Our target is a PIN domain-containing protein from the DPANN group of archaea. Its binding site spreads over helices, adjoining strands and the loops between them, mixing exposed hydrophobic side chains with polar groups.

The target sequence is: MDFVIDANILFAALIKNSTTSALLFNQNLNLFAPEFILEEFMKYHEVILHKTNRTKDELSSIINLLHQIITIVPQEEYQQFIEKAKSICPDEKDEMYFALALKLNFAVWSNDRKLKEQEEIKVLNTKEVLERLP

We begin with this 64-residue minibinder: QKDYVEESKERKKKLLEFIEEVAEENGKSFSEVLEVAAKASPVVGLNNIDYDAFKEKLSEAFKQ

Structure prediction before any mutation:
Amino acid sequence: MDFVIDANILFAALIKNSTTSALLFNQNLNLFAPEFILEEFMKYHEVILHKTNRTKDELSSIINLLHQIITIVPQEEYQQFIEKAKSICPDEKDEMYFALALKLNFAVWSNDRKLKEQEEIKVLNTKEVLERLP
Amino acid sequence: QKDYVEESKERKKKLLEFIEEVAEENGKSFSEVLEVAAKASPVVGLNNIDYDAFKEKLSEAFKQ
Repeated sequence: MDFVIDANILFAALIKNSTTSALLFNQNLNLFAPEFILEEFMKYHEVILHKTNRTKDELSSIINLLHQIITIVPQEEYQQFIEKAKSICPDEKDEMYFALALKLNFAVWSNDRKLKEQEEIKVLNTKEVLERLP
Repeated sequence: QKDYVEESKERKKKLLEFIEEVAEENGKSFSEVLEVAAKASPVVGLNNIDYDAFKEKLSEAFKQ
């Protein structure tokens, strides 16, 4: 199964949400994120360090592993979909994730209920993703 | 569809197979190996893991 993940899914895994962490490394899931997610990570990395009590070296090790399992898609690959994403996305902060989902024709994995307030992109929460695993 | 998509899927497969191999060789669960791997210092740069060095480091961590 192929999903675009939002930033909060990534952050939940980094903050030791064990269900989300296990799902990121599940071999039946192929996970994608827009390059934009790196900007969001940079905004919140100090909060992540504080909440996890991790050293900078430990966070760097985790990010290196996550970079092997999450496909980061360059902005030039999805930028032509940003205008359509703006027209359909119910939450302005998630327009880049919708743009990538339109590009790849994948569902979005997000716990933001607001994103379900449209019908063009399938949005699954963590429980729904779990229910679809074998 | 895209070479980077297929390359990324192959990188994930290789990492997950490596974690499973280390788990079997050391009598550990996948999750136990993953936790130790997440705490290890990076052994290579982004997108380039030296798996021989990584395996040696993980095996040392389990032997005490």

All the structures and effects we will see are model predictions, untested by experiment.

At the outset, the binder's first helix runs from target V73 and F32 toward Q68 and F25. Its second helix meets target F25, S61 and I62, the following loop reaches H67 and Q68, and its third helix touches L65. Each variant is built on and compared with the best design so far, which we call the reference.

## Variant 1: positions 9 and 43

We substitute K to R at position 9 and V to P at position 43, and the pair is predicted to improve binding. In the first helix, arginine keeps the lysine's contact with target N30 and adds a salt bridge to target D2. That charge pairing is a plausible cause, though the proline, with no steady contact, might help by stiffening its loop. Both are carried forward.

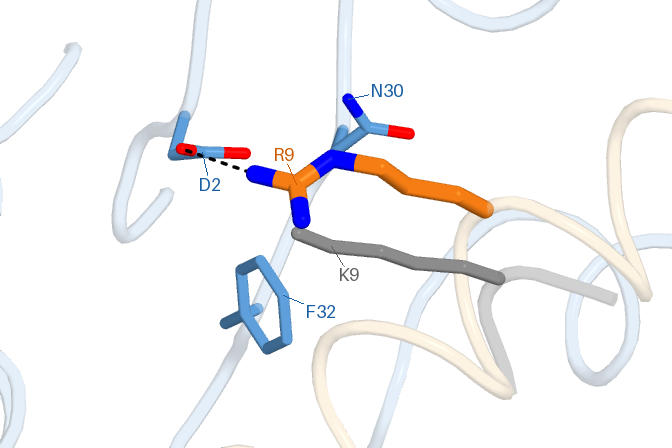
K to R at position 9, with the old side chain gray, the new one orange, and target D2, N30 and F32 blue. These views use one predicted model apiece and draw its polar contacts as dashes; the description keeps to bonds found in a majority of the models.

## Variant 2: positions 44 and 49

Next, V to D at position 44 with I to F at position 49 is expected to enhance affinity. The aspartate only grazes target N64, and phenylalanine rests on target Q68 as isoleucine did. However, the surrounding loop gains backbone hydrogen bonds to both target residues, suggesting that it sits better. This becomes the reference.

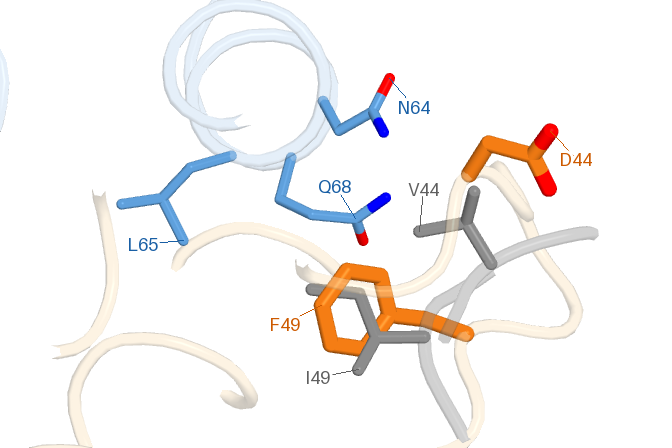
V to D at position 44 and I to F at position 49, near target N64, L65 and Q68.

## Variant 3: positions 15 and 43

Combining L to Y at position 15 with P to T at position 43 is expected to hurt. Tyrosine extends leucine's contact with target Q68 to L65 and I69, and threonine reaches target S60. Yet binder K12 and G45 lose backbone hydrogen bonds to target Q68, which may outweigh the added packing. The reference stands.

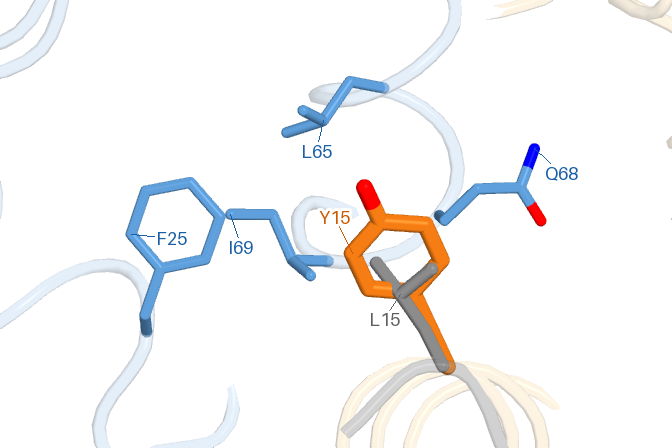
L to Y at position 15, beside target F25, L65, Q68 and I69.

## Variant 4: positions 43 and 54

P to L at position 43, together with F to I at position 54, is predicted to impair binding severely. Where proline skimmed target N64, leucine lies against D57, S60 and S61, while the isoleucine gives up phenylalanine's contact with target L65. Binder P42 also leaves target S61, so the loop may have shifted. We keep neither substitution.

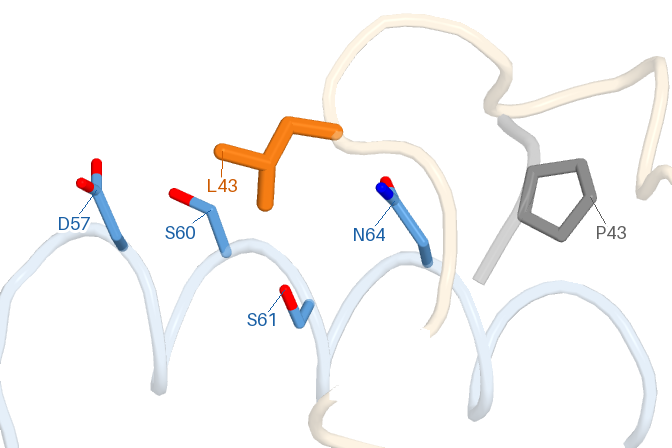
P to L at position 43, the old binder overlaid on the new pose, with target D57, S60, S61 and N64.

## Variant 5: positions 8 and 16

Now take S to A at position 8 and L to A at position 16: the result is computed to be highly unfavorable. Alanine cannot supply serine's hydrogen bonds to target N30 and T71, and at position 16 it no longer reaches target F25. The first helix loses polar and hydrophobic contacts at once, and either could matter.

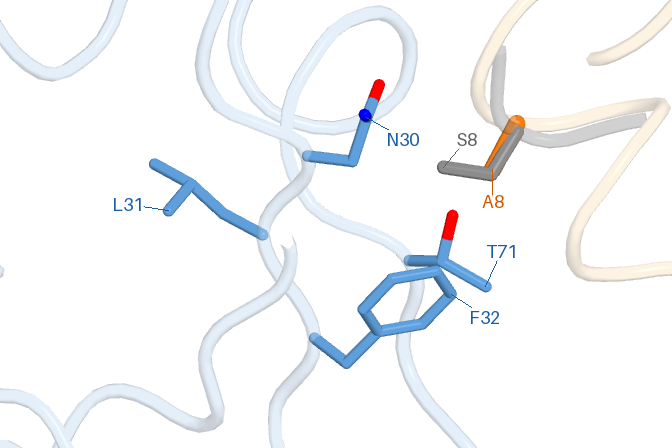
S to A at position 8, facing target N30, L31, F32 and T71.

## Variant 6: positions 1 and 8

With Q to S at position 1 and S to N at position 8, the change is expected to reduce affinity. The binder's tip loses a faint contact with target K103 and L104. Asparagine still hydrogen bonds to target T71 but merely touches N30, so the smaller serine may fit better between these partners.

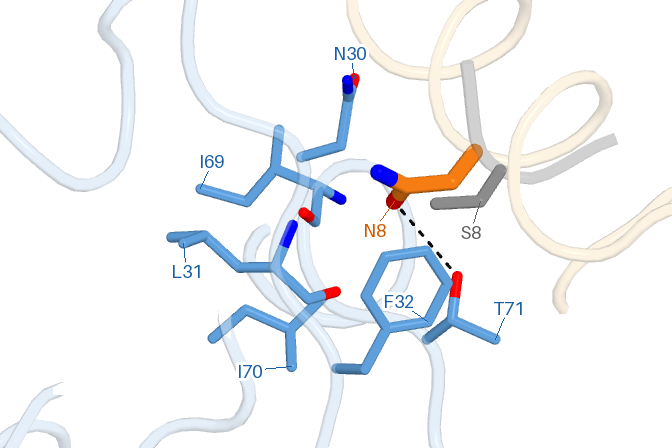
S to N at position 8, with target N30, F32 and T71 among its neighbors.

## Variant 7: positions 30 and 49

The pairing of F to Y at position 30 and F to V at position 49 is predicted to be strongly deleterious. Tyrosine retains little of phenylalanine's packing against target F25, perhaps because its hydroxyl is hard to accommodate. Valine still meets target Q68, but offers less surface than an aromatic ring.

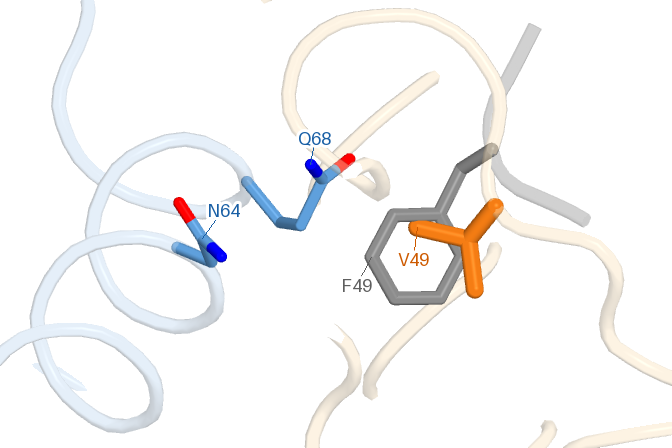
F to V at position 49, near target N64 and Q68.

## Variant 8: positions 16 and 38

L to Y at position 16 and A to L at position 38 are together expected to reduce affinity sharply. Tyrosine keeps leucine's partners and even adds hydrogen bonds to the backbone of target F25 and N26. Binder residue 38 switches from target I62 to F25, and binder K12 loses its bond to the backbone of target L24. Crowding around target F25 is one possible explanation.

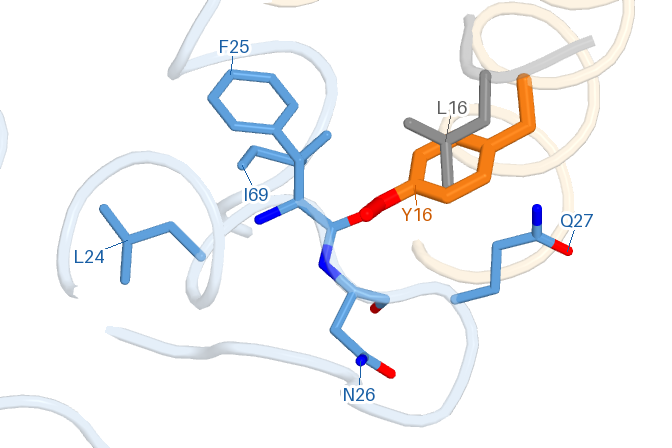
L to Y at position 16, alongside target L24, F25, N26, Q27 and I69.

## Variant 9: positions 16 and 43

Here we have L to M at position 16 and P to A at position 43, a combination expected to hurt considerably. Both positions keep their target partners, so their own contacts do not explain it. Elsewhere, binder K12 loses its backbone bond to target Q68 and binder L15 slips off that same residue, hinting at a shifted first helix.

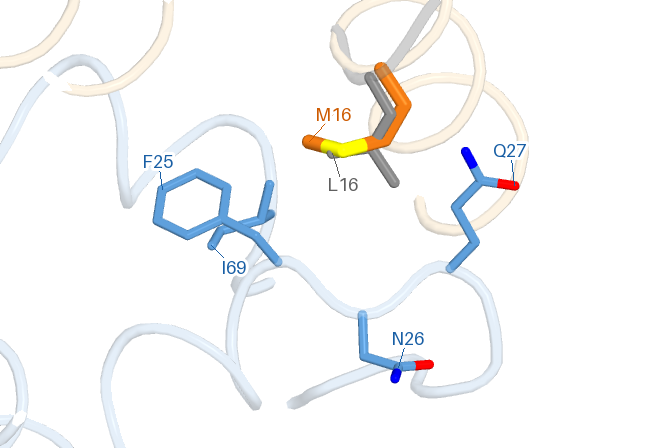
L to M at position 16, with target F25, N26, Q27 and I69.

## Variant 10: positions 4 and 15

Substituting Y to L at position 4 and L to F at position 15 is predicted to be neutral. Leucine trades tyrosine's contacts with target V73, E77 and L104 for F32 and T71. Phenylalanine spreads beyond target Q68 onto F25, L65 and I69, while the binder loop loses backbone bonds to target N64 and Q68. Gains and losses may cancel, and the reference is unchanged.

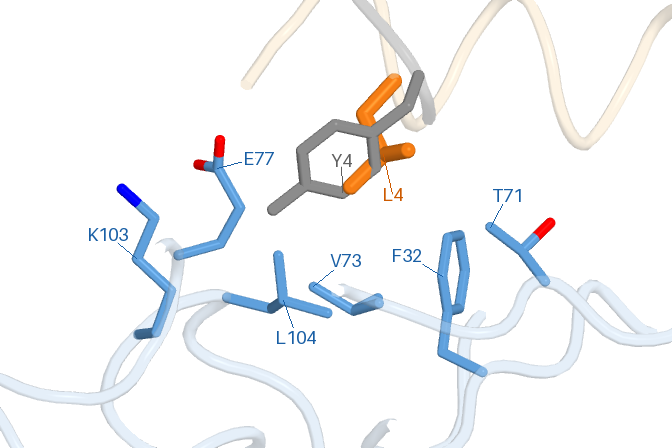
Y to L at position 4, amid target F32, T71, V73, E77 and L104.

## Variant 11: positions 4 and 49

Y to R at position 4 plus F to N at position 49 is computed to be very unfavorable. Arginine forms a salt bridge with target E77 but gives up tyrosine's packing on V73 and L104. Asparagine lets go of target Q68, and its loop loses backbone hydrogen bonds. A new charge pair apparently cannot offset all this.

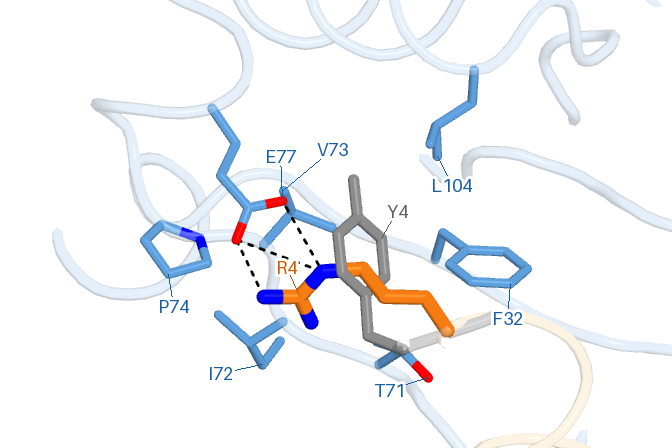
Y to R at position 4, with target F32, V73, E77 and L104 nearby.

## Variant 12: positions 11 and 30

We turn to R to N at position 11 with F to Y at position 30, which is predicted to impair binding greatly. The long arginine lay against target Q68 and hydrogen bonded to T71, whereas asparagine just brushes Q68. Tyrosine again loosens the contact with target F25, so either substitution could be responsible.

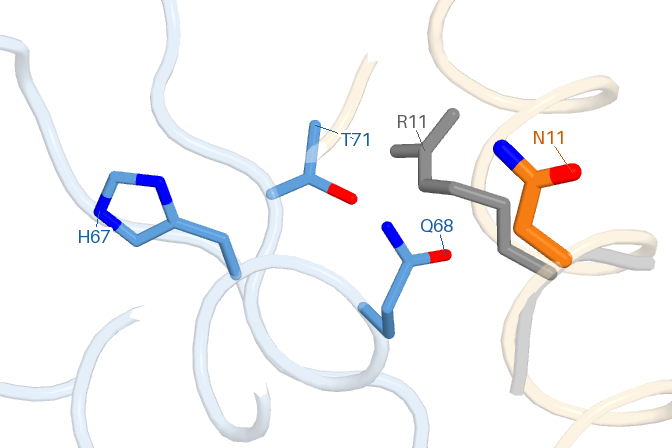
R to N at position 11, opposite target H67, Q68 and T71.

## Variant 13: positions 2 and 38

Together, K to P at position 2 and A to G at position 38 are expected to help. Lysine hardly engaged target E77, while proline settles on target L104, and binder Q1 and Y4 gain contacts with target F106 and F32, respectively. Glycine replaces alanine's packing on target I62 with light contacts to E58, S61 and I62. Better hydrophobic coverage at the tip and a closer approach of the second helix could both contribute. This is our new reference.

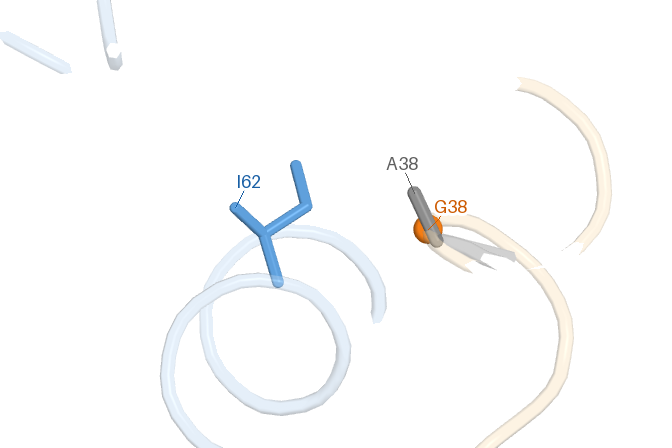
A to G at position 38, next to target I62.

## Variant 14: positions 41 and 54

S to A at position 41, accompanied by F to L at position 54, is predicted to be beneficial. Serine only skirted target S61. Alanine nestles against target S61 and L65, and its backbone hydrogen bonds to N64. Leucine drops phenylalanine's contact with target L65, so the small methyl group may be taking over that patch. Both substitutions enter the reference.

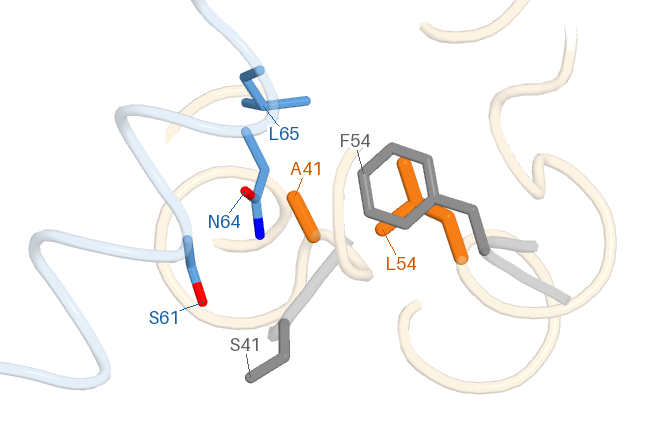
S to A at position 41 and F to L at position 54, with target S61, N64 and L65.

## Variant 15: positions 41 and 54

At the same sites, A to N at position 41 with L to V at position 54 is computed to be unfavorable. Asparagine makes a backbone bond to target S61 but loses alanine's packing and its bond to target N64, consistent with a spot suited to something small and nonpolar. Neither leucine nor valine at position 54 steadily touches the target.

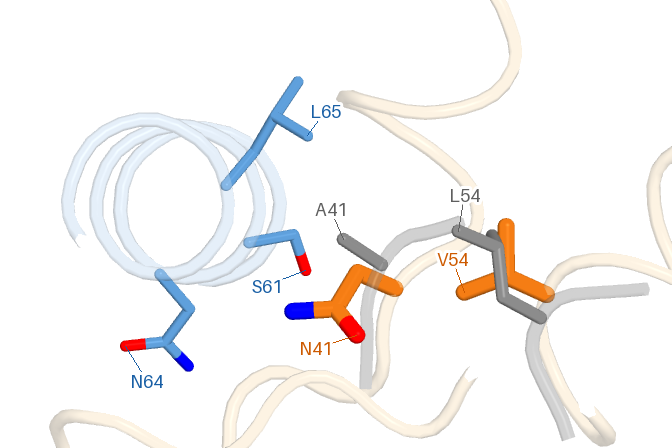
A to N at position 41 and L to V at position 54, with target S61, N64 and L65.

## Variant 16: positions 9 and 12

Making R to L at position 9 and K to R at position 12 is expected to reduce affinity substantially. Leucine stays on target N30 but cannot form the salt bridge to D2. Lysine bonded to the backbone of target L24, N26 and L29; arginine misses L24 and no longer contacts F25. Lysine's compact charged tip may suit this cluster of carbonyls better.

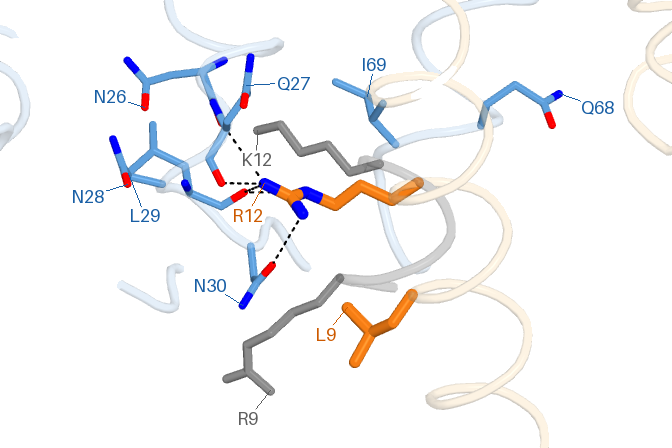
R to L at position 9 and K to R at position 12, near target N26, L29, N30, Q68 and I69.

## Variant 17: positions 15 and 34

L to Q at position 15 with L to V at position 34 is predicted to be highly deleterious. Glutamine keeps only a trace of leucine's packing on target L65 and Q68, while valine still reaches target F25. A polar amide is probably a poor match for this largely hydrophobic surface, though the shorter valine may also contribute.

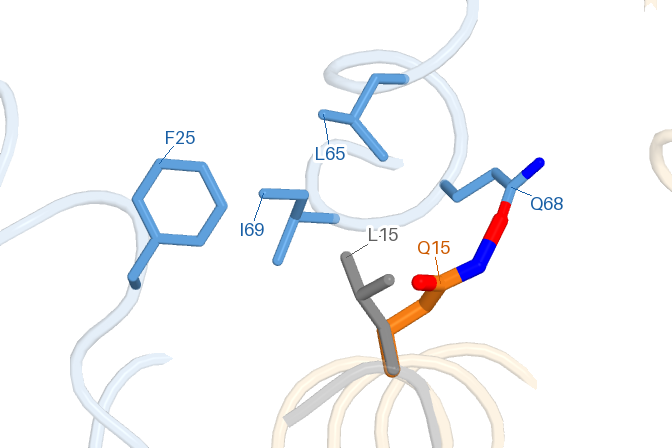
L to Q at position 15, facing target F25, L65, Q68 and I69.

## Variant 18: positions 34 and 54

Consider L to F at position 34 and L to N at position 54: this pair is expected to hurt a great deal. Phenylalanine keeps target F25 and adds L65, but binder G38 loses its backbone bond to target I62, and contacts around target S61 rearrange. The ring may displace the second helix, or asparagine, still without steady target contact, may weaken the binder's own packing.

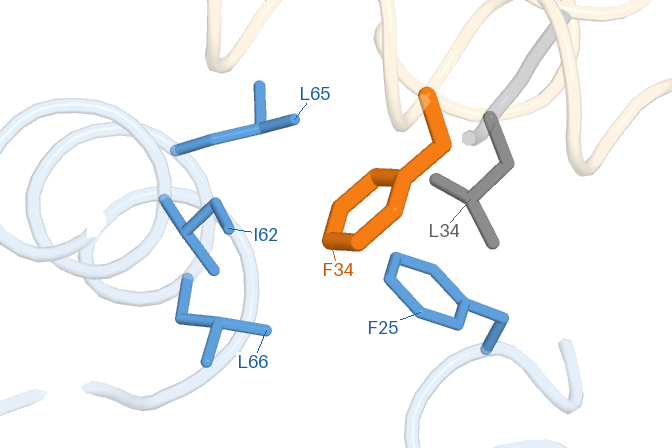
L to F at position 34, beside target F25, I62, L65 and L66.

## Variant 19: positions 40 and 46

A to R at position 40 and L to F at position 46 are predicted to leave binding about the same. Arginine, like alanine, scarcely meets target S61. Binder residue 46 loses its backbone bond to target Q68, while binder A37 gains a contact with target L65, possibly in compensation. We keep the reference.

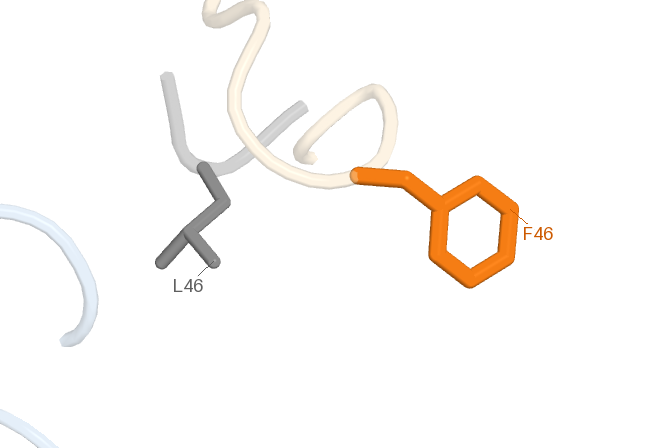
L to F at position 46, the old binder overlaid on the new pose, with no target residue close enough to draw.

## The design and its lessons

The best design overall is variant 14, which also carries the substitutions of variants 1, 2 and 13. It is predicted to bind far better than the starting design, and its interface is modelled with confidence.

Its sequence is: QPDYVEESRERKKKLLEFIEEVAEENGKSFSEVLEVAGKAAPPDGLNNFDYDALKEKLSEAFKQ

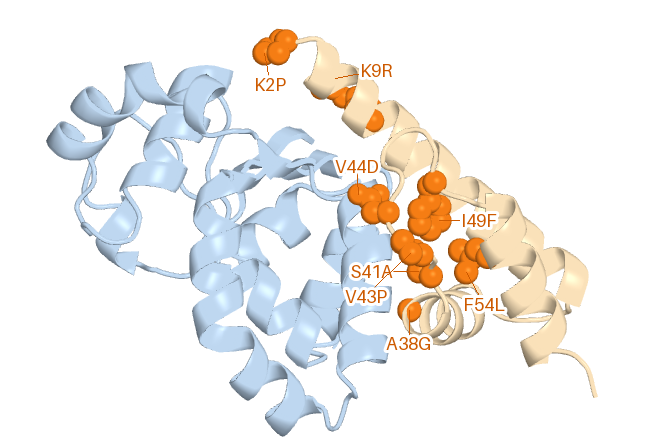
The final complex, with the target pale blue, the binder pale orange, and side chains that differ from the start as orange spheres.

So what does this target want? Substitutions always came in pairs, so each preference is an inference. Along the binder's first helix, the predictions favor well-placed polar side chains: a small hydroxyl at position 8 for target N30 and T71, arginines at 9 and 11 for target D2 and T71, and lysine at 12 for the backbone around target N26.

They also favor moderately sized hydrophobic groups over target F25 and L65, supplied by binder L15, L16 and L34, although phenylalanine appears tolerable at 15. Binder P2 and Y4 cover target L104, and an aromatic ring at binder position 49 covers target Q68. Against the target helix bearing S61 through Q68, the preference is for small residues, binder G38 and A41, followed by a loop with P43 and D44 that hydrogen bonds to target N64, H67 and Q68.

Finally, the predictions argue against replacing binder L16 or P43, adding bulk at 34 or 38, putting tyrosine at 30, or placing polar amides at 15, 41, 49 or 54. Extra contacts often accompany poorer predicted binding here, and the favored design combines snug packing with a well-developed set of backbone hydrogen bonds.